Client: The target is a winged helix-turn-helix transcriptional regulator from Treponema.

Target sequence: MRWWSETTQKVFDLIKANPHISRKQLCDELNINPSAVQKNIKKLKDQNAIKRQGGSKGGHWKIIRTEIKR

Starting nanobody, numbered sequentially: DVQLVESGGGLVQAGGSLRVSCAASGRTFSILITGWFRQAPGKEREFVAAIILKYGITYYADSVKGRFTISRDSAKNTVYLQMNSLKPEDTAVYYCAAFLLDRTGYYGSEESYDYWGQGTQVTVSS

Co-folded model of the target and the binder:
């Protein structure tokens, strides 16, 4: 089980709901600054939870799932 | 699994208001988003509104923005759609749907929703 902060979890859930969500939209919806958004995106990328598909300006987010075996 | 039941539909005159409800039962903890869609006779089903249940974050189609409000009552596992300033063009069967926590997609795309209610008819007379 991965432990994310409440903010990291919110970022992840918003990306799941809208894979085209911009960093500005994340800032606005979460009421946090751009560096906080960037920090949480980096954490999700480093943990292989998300990746960017299709170039930075015209792309979208893809959810990378790791199933937890019992 | 999730069961969804809409209620509150009816006949209302143009300019009037109506509230429809979506009661969820079963594995309600698995729902990320509850969405409302509508389908008029002979038309494709279209997105109306959505709410991310955990955070209360809402989204609206442009055609209803400013007139409709989606809300939740977590204690009752129920989502509401308050429809104000109704127009004849709002006449449709309204469906609620569940987008699950373990899914990926887009809140405006019906293909992203796994569970659907049977719908409730809203008729707006001119």
């Amino acid at each position: 089980m991965r432990w994310w902060s409440e903010t990291t979890q919110k970022v992840f859930d918003l990306i799941k709901a809208n894979p085209h969500i911009s960093r500005k939209q994340l800032c606005d919806e979460l009421n946090i600054n751009p560096s906080a958004v960037q920090k949480n995106i980096k954490k999700l990328k480093d943990q292989n939870a998300i990746k960017r598909q299709g170039g930075s300006k015209g792309g979208h987010w893809k959810i990378i799932r790791t199933e937890i075996k019992r | 699994d999730v069961q969804l039941v809409e209620s509150g539909g009816g006949l209302v005159q143009a300019g009037g208001s109506l509230r429809v409800s979506c009661a969820a039962s079963g594995r309600t903890f698995s729902i990320l988003i509850t969405g409302w869609f509508r389908q008029a006779p002979g038309k494709e089903r279209e997105f109306v509104a959505a709410i991310i249940l955990k955070y209360g974050i809402t989204y609206y189609a442009d055609s209803v923005k400013g007139r409709f409000t989606i809300s939740r009552d977590s204690a009752k596992n129920t989502v509401y759609l308050q429809m104000n300033s109704l127009k004849p063009e709002d006449t449709a069967v309204y469906y609620c749907a569940a987008f699950l926590l373990d899914r990926t997609g887009y809140y405006g795309s019906e293909e992203s929703y796994d569970y659907w209610g049977q719908g409730t008819q809203v008729t707006v007379s001119s």

Consultant: Nothing here comes from an assay, as all structures and effects on binding are a model's predictions.

Client: The first trial is p.Lys54His+p.Thr104Met. The binder's Lys54, in CDR2, grazes target Gln9 and Asp13, while its Thr104, in CDR3, rests against target Ile63. What is the predicted impact on binding strength?

Consultant: It decreases, and no reliable pose emerges. Methionine may be too long for the spot beside Ile63, but either replacement could be responsible.

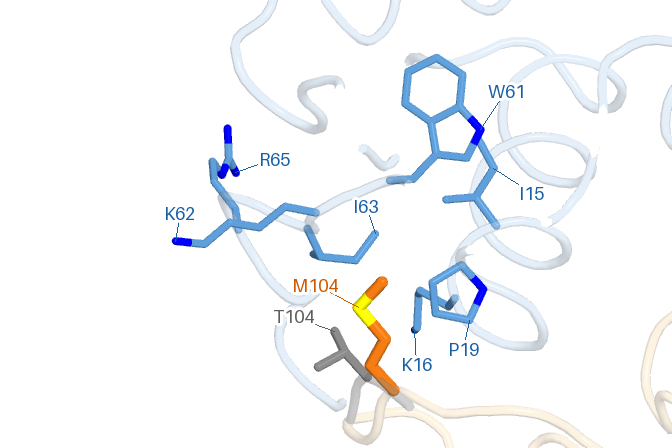
The binder's p.Thr104Met near target Lys16, Ile63 and Arg65, with the old side chain gray, the new one orange and target residues blue. In every panel, a dashed line is a polar contact in that particular model; only those that persist from model to model count as bonds in the text.

Client: The binder's Tyr55, in CDR2, lies against target Lys10 and Asp13 and hydrogen-bonds to the latter. Does p.Tyr55Asn weaken or strengthen the predicted association?

Consultant: It weakens it greatly, leaving the pose uncertain. Asparagine can form hydrogen bonds, but probably lacks tyrosine's reach and broad surface against this helix.

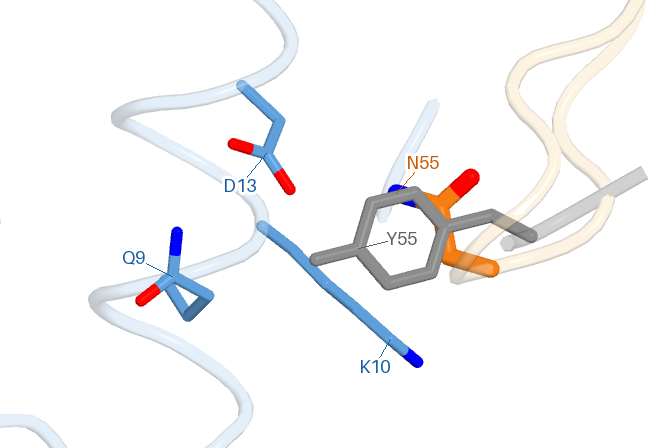
The replacement p.Tyr55Asn beside target Gln9, Lys10 and Asp13.

Client: In CDR3, binder Tyr107 leans on target Asn18 and makes a backbone-to-backbone hydrogen bond with target Ala17. Should p.Tyr107Val be considered a downgrade?

Consultant: Yes, a large predicted downgrade, with no dependable pose. Valine keeps the backbone atoms, so the likely cause is loss of the ring, or a branched side chain unsettling the loop.

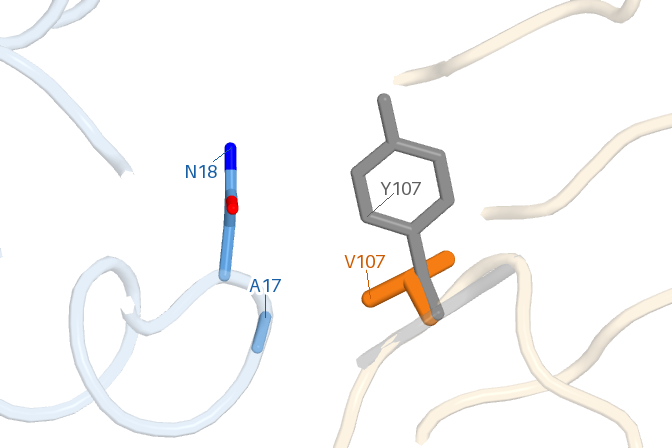
The p.Tyr107Val variant laid onto the earlier design's pose, with target Ala17 and Asn18.

Client: Also in CDR3, Phe99 skims target Lys16 and Ala17, and Arg103 skims Lys16. Does p.Phe99Trp+p.Arg103Ser retain less affinity than the baseline?

Consultant: No, it is predicted to hold more, and becomes the baseline. Trp99 settles against Ala17, while Ser103 only brushes Lys16. A larger ring may fill space, and removing arginine may ease repulsion from that lysine, but their shares cannot be separated.

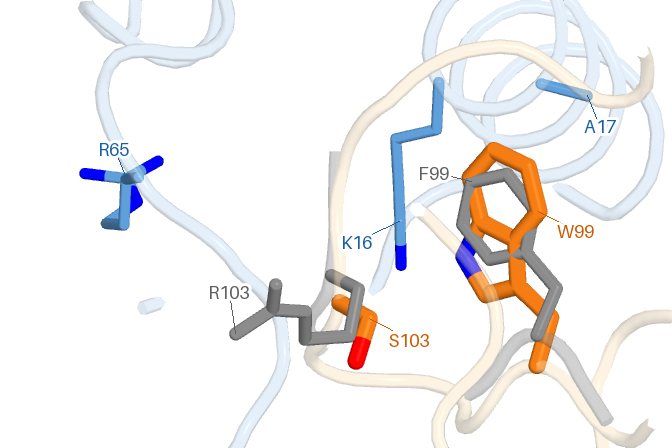
The replacements p.Phe99Trp+p.Arg103Ser near target Lys16, Ala17 and Arg65.

Client: Binder Lys54 still grazes target Gln9 and Asp13, and Tyr106, in CDR3, covers target Asn18. After p.Lys54Arg+p.Tyr106Ile, does the binder attach better?

Consultant: No, it is expected to attach far less well, and its placement is unclear. Arginine preserves the charge, which makes the lost ring a tempting explanation, though neither replacement is tried alone.

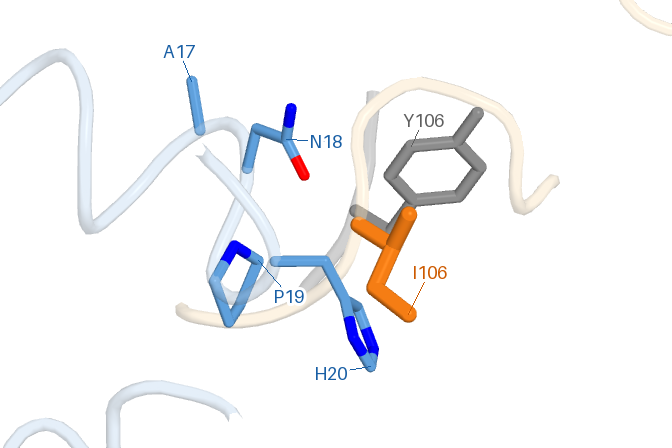
The replacement p.Tyr106Ile beside target Ala17, Asn18, Pro19 and His20.

Client: In this baseline, Leu32 of CDR1 only brushes target Asp13 and Lys16, and Asp102 of CDR3 brushes target Lys16 and Thr66. Has p.Leu32Arg+p.Asp102Asn improved binding?

Consultant: No, predicted binding declines sharply, without a trustworthy pose. The pair adds a positive charge and removes a negative one near Lys16, which may be unfavorable.

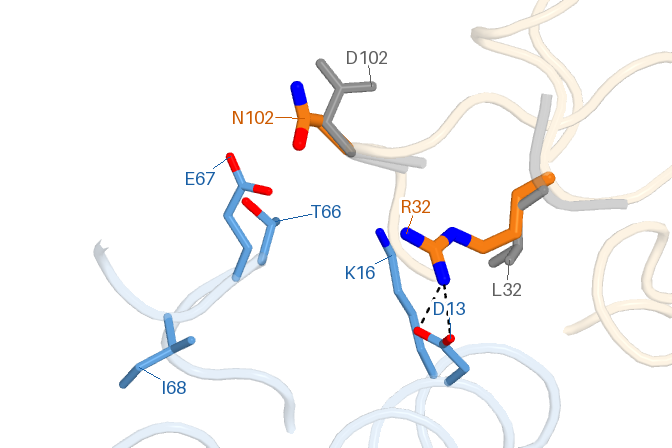
The replacements p.Leu32Arg+p.Asp102Asn near target Asp13, Lys16 and Thr66.

Client: The binder's Ile57, in CDR2, sits against target Leu14, and its Asp102 lightly meets target Lys16 and Thr66. How does p.Ile57Asp+p.Asp102Gln affect binding strength?

Consultant: Predicted strength is about the same, so the baseline stays. Asp57 forms a salt bridge with target Lys10 but comes close to the like charge of target Glu29. Binder Tyr59 gains contact and a hydrogen bond with Glu29, and Gln102 just grazes Thr66. The gains and losses plausibly cancel.

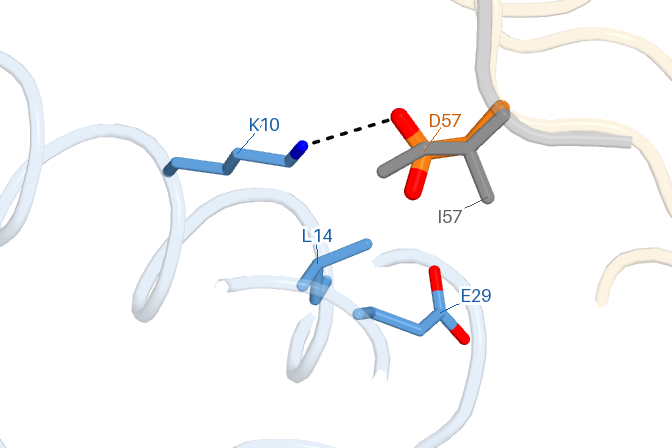
The replacement p.Ile57Asp among target Lys10, Leu14 and Glu29.

Client: Does p.Ile57Gly, at that same contact with target Leu14, weaken or strengthen the association?

Consultant: It weakens it greatly in the prediction, and no convincing pose remains. Glycine gives up the nonpolar contact without offering a salt bridge in exchange, and may also loosen CDR2.

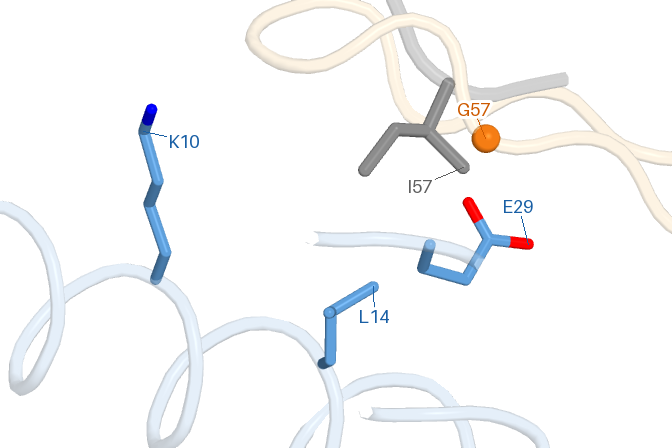
The replacement p.Ile57Gly near target Lys10, Leu14 and Glu29.

Client: Binder Tyr55 lies on target Lys10 and Asp13, hydrogen-bonding to Asp13, and binder Ser103 skims target Lys16. Is p.Tyr55Phe+p.Ser103Asp a downgrade?

Consultant: Yes, a steep predicted downgrade, with the pose in doubt. Phenylalanine keeps the ring but lacks the hydroxyl for that hydrogen bond. This suggests the hydroxyl matters, although Asp103 could also be to blame.

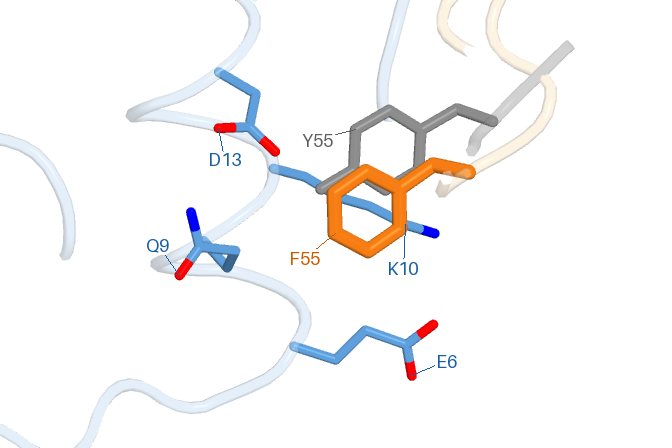
The replacement p.Tyr55Phe beside target Gln9, Lys10 and Asp13.

Client: In CDR2, Lys54 grazes target Gln9 and Asp13, and Tyr59 grazes target Leu14. Does p.Lys54Gly+p.Tyr59Met retain less affinity?

Consultant: Yes, it is predicted to retain much less, and has no reliable pose. Such faint contacts hardly explain that. The loop's shape may depend on one or both residues.

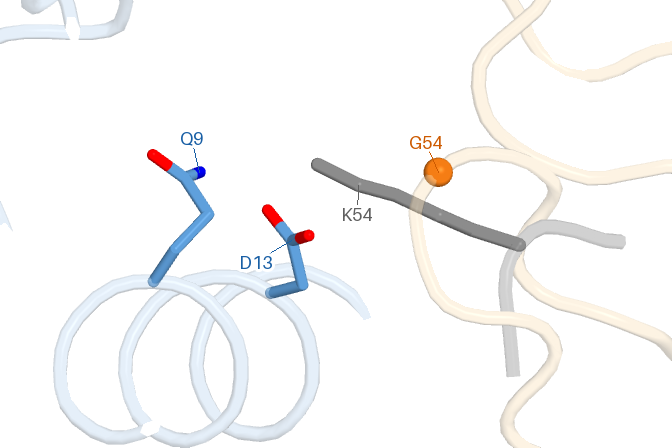
The replacement p.Lys54Gly near target Gln9 and Asp13.

Client: Gly108, in CDR3, makes no lasting contact with the target. After p.Gly108Pro, does the binder attach better?

Consultant: Yes, it attaches better in the model, and this becomes the baseline. Pro108 has no lasting contact either, but binder Leu32 now meets target Lys16, Ile57 reaches target Glu29, and Tyr106 reaches target His20. Proline restricts the backbone, so it may hold CDR3 in a shape that seats the whole binder better.

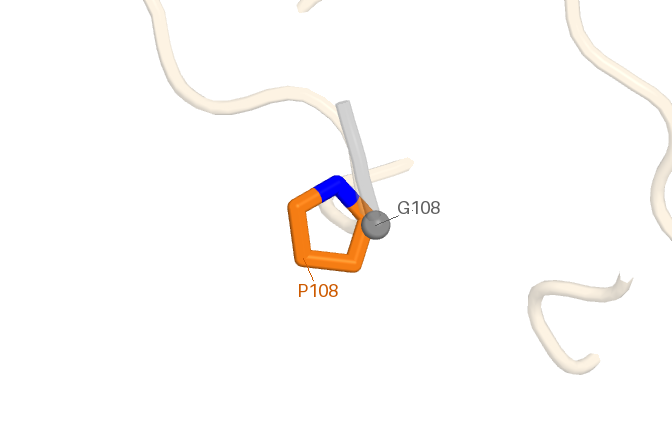
The replacement p.Gly108Pro, with no target residue close enough to be drawn.

Client: Binder Ile57 now touches both Leu14 and Glu29 of the target. Has p.Ile57Met improved binding over this baseline?

Consultant: No, predicted binding falls a long way. Met57 keeps the contact with Leu14 but loses Glu29. Being nonpolar is apparently not enough, and isoleucine's compact, branched shape may fit better than a flexible chain.

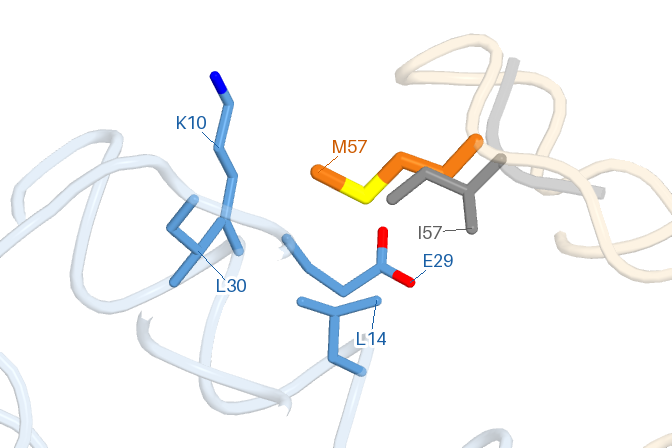
The replacement p.Ile57Met among target Lys10, Leu14, Glu29 and Leu30.

Client: Binder Leu32 rests against target Lys16. What impact does p.Leu32Ile have on binding strength?

Consultant: It is essentially unaffected in the prediction, so leucine stays. Ile32 also rests on Lys16, presumably offering the lysine's hydrocarbon stem a similar surface.

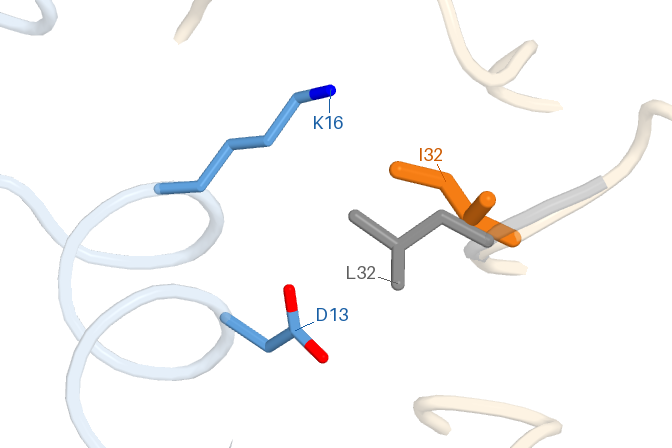
The replacement p.Leu32Ile beside target Asp13 and Lys16.

Client: Starting again from Leu32 against target Lys16, does p.Leu32Phe weaken or strengthen the association?

Consultant: It strengthens the predicted association and is carried forward. Phe32 spans target Asp13, Lys16 and Ala17, and binder Tyr59 also comes against Ala17. The broad ring seems to cover more of the helix face than either aliphatic side chain.

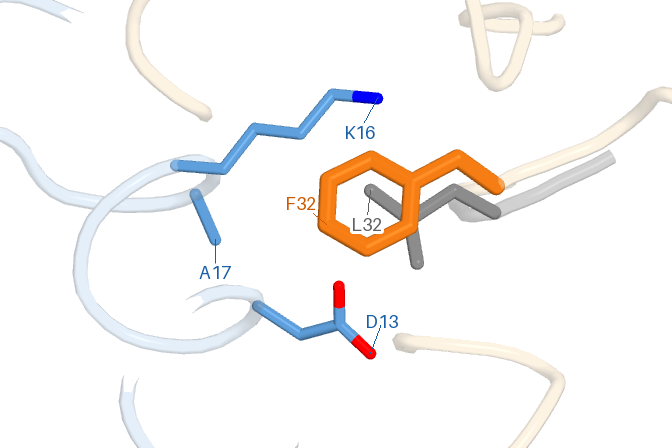
The replacement p.Leu32Phe beside target Asp13, Lys16 and Ala17.

Client: Binder Tyr55 keeps its contacts with target Lys10 and Asp13, including the hydrogen bond. Should p.Tyr55Asp be considered a downgrade?

Consultant: Yes, a large one by prediction. Asp55 still touches Lys10, but the hydrogen bond is gone and its negative charge sits close to Asp13. Repulsion probably compounds the loss of the ring.

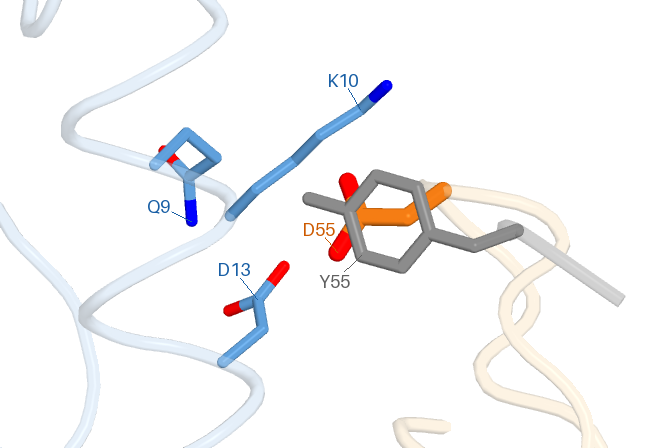
The replacement p.Tyr55Asp near target Gln9, Lys10 and Asp13.

Client: Binder Phe32 covers target Asp13, Lys16 and Ala17. Does p.Phe32Gly retain less affinity than the baseline?

Consultant: Yes, it is predicted to retain less. Gly32 has no stable contact. Binder Leu101 moves against Lys16 and Ala17, but Ile52 and Tyr59 lose Ala17, and Thr104 loses target Ile63. The ring therefore seems to help position the other loops too.

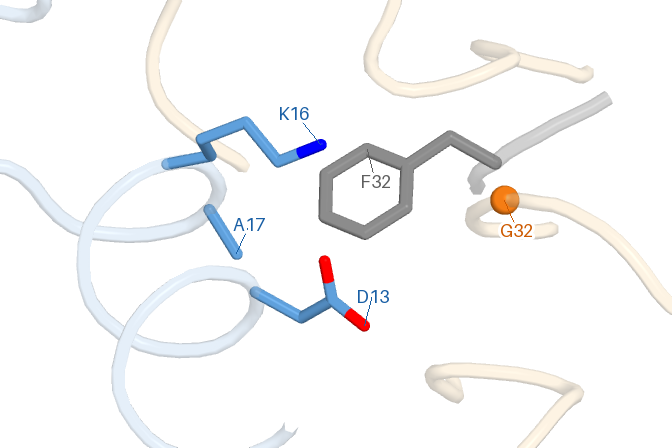
The replacement p.Phe32Gly near target Asp13, Lys16 and Ala17.

Client: Which design is best overall?

Consultant: The one carrying p.Leu32Phe+p.Phe99Trp+p.Arg103Ser+p.Gly108Pro. It is predicted to bind far better than the start, with a confidently modelled interface.

Final sequence: DVQLVESGGGLVQAGGSLRVSCAASGRTFSIFITGWFRQAPGKEREFVAAIILKYGITYYADSVKGRFTISRDSAKNTVYLQMNSLKPEDTAVYYCAAWLLDSTGYYPSEESYDYWGQGTQVTVSS

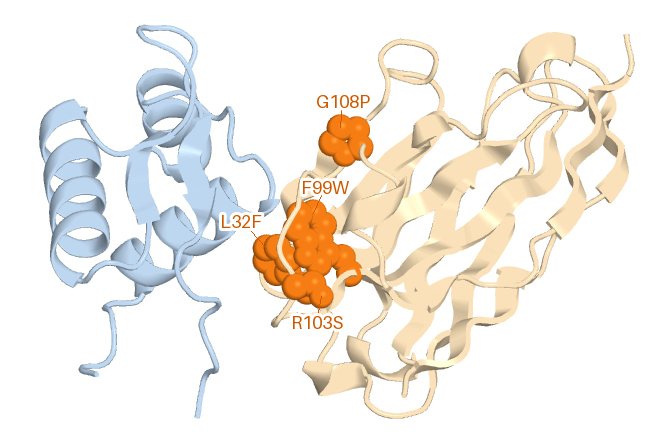
The whole final complex, with the target pale blue, the binder pale orange and side chains that differ from the start as orange spheres.

Client: What does this target want from a binder?

Consultant: The predictions favor close coverage of its helix from Lys10 to Ala17 and of the loop that follows. The small Ala17 is central, surrounded by the binder's Phe32, Ile33, Ile52, Tyr59 and Trp99. Position 32 does best with an aromatic ring, position 55 with tyrosine to cover target Lys10 and hydrogen-bond to Asp13, and position 57 with isoleucine against target Leu14 and Glu29, though aspartate is tolerated there alongside Gln102.

In CDR3, the favored design has Tyr106 along target Asn18, Pro19 and His20, Tyr107 on Asn18, and Thr104 on Ile63. Backbone hydrogen bonds join binder Leu101 and Ser103 to target Lys16, and Tyr107 to Ala17, with Pro108 probably steadying the loop.

The predictions argue against shrinking Tyr55 or Tyr107, placing a negative charge at 55, glycine at 32 or 57, and methionine at 57. Binder Lys54 ends up near the like charge of target Lys69, yet every variant replacing it fares worse, always with a second replacement, so its role remains open.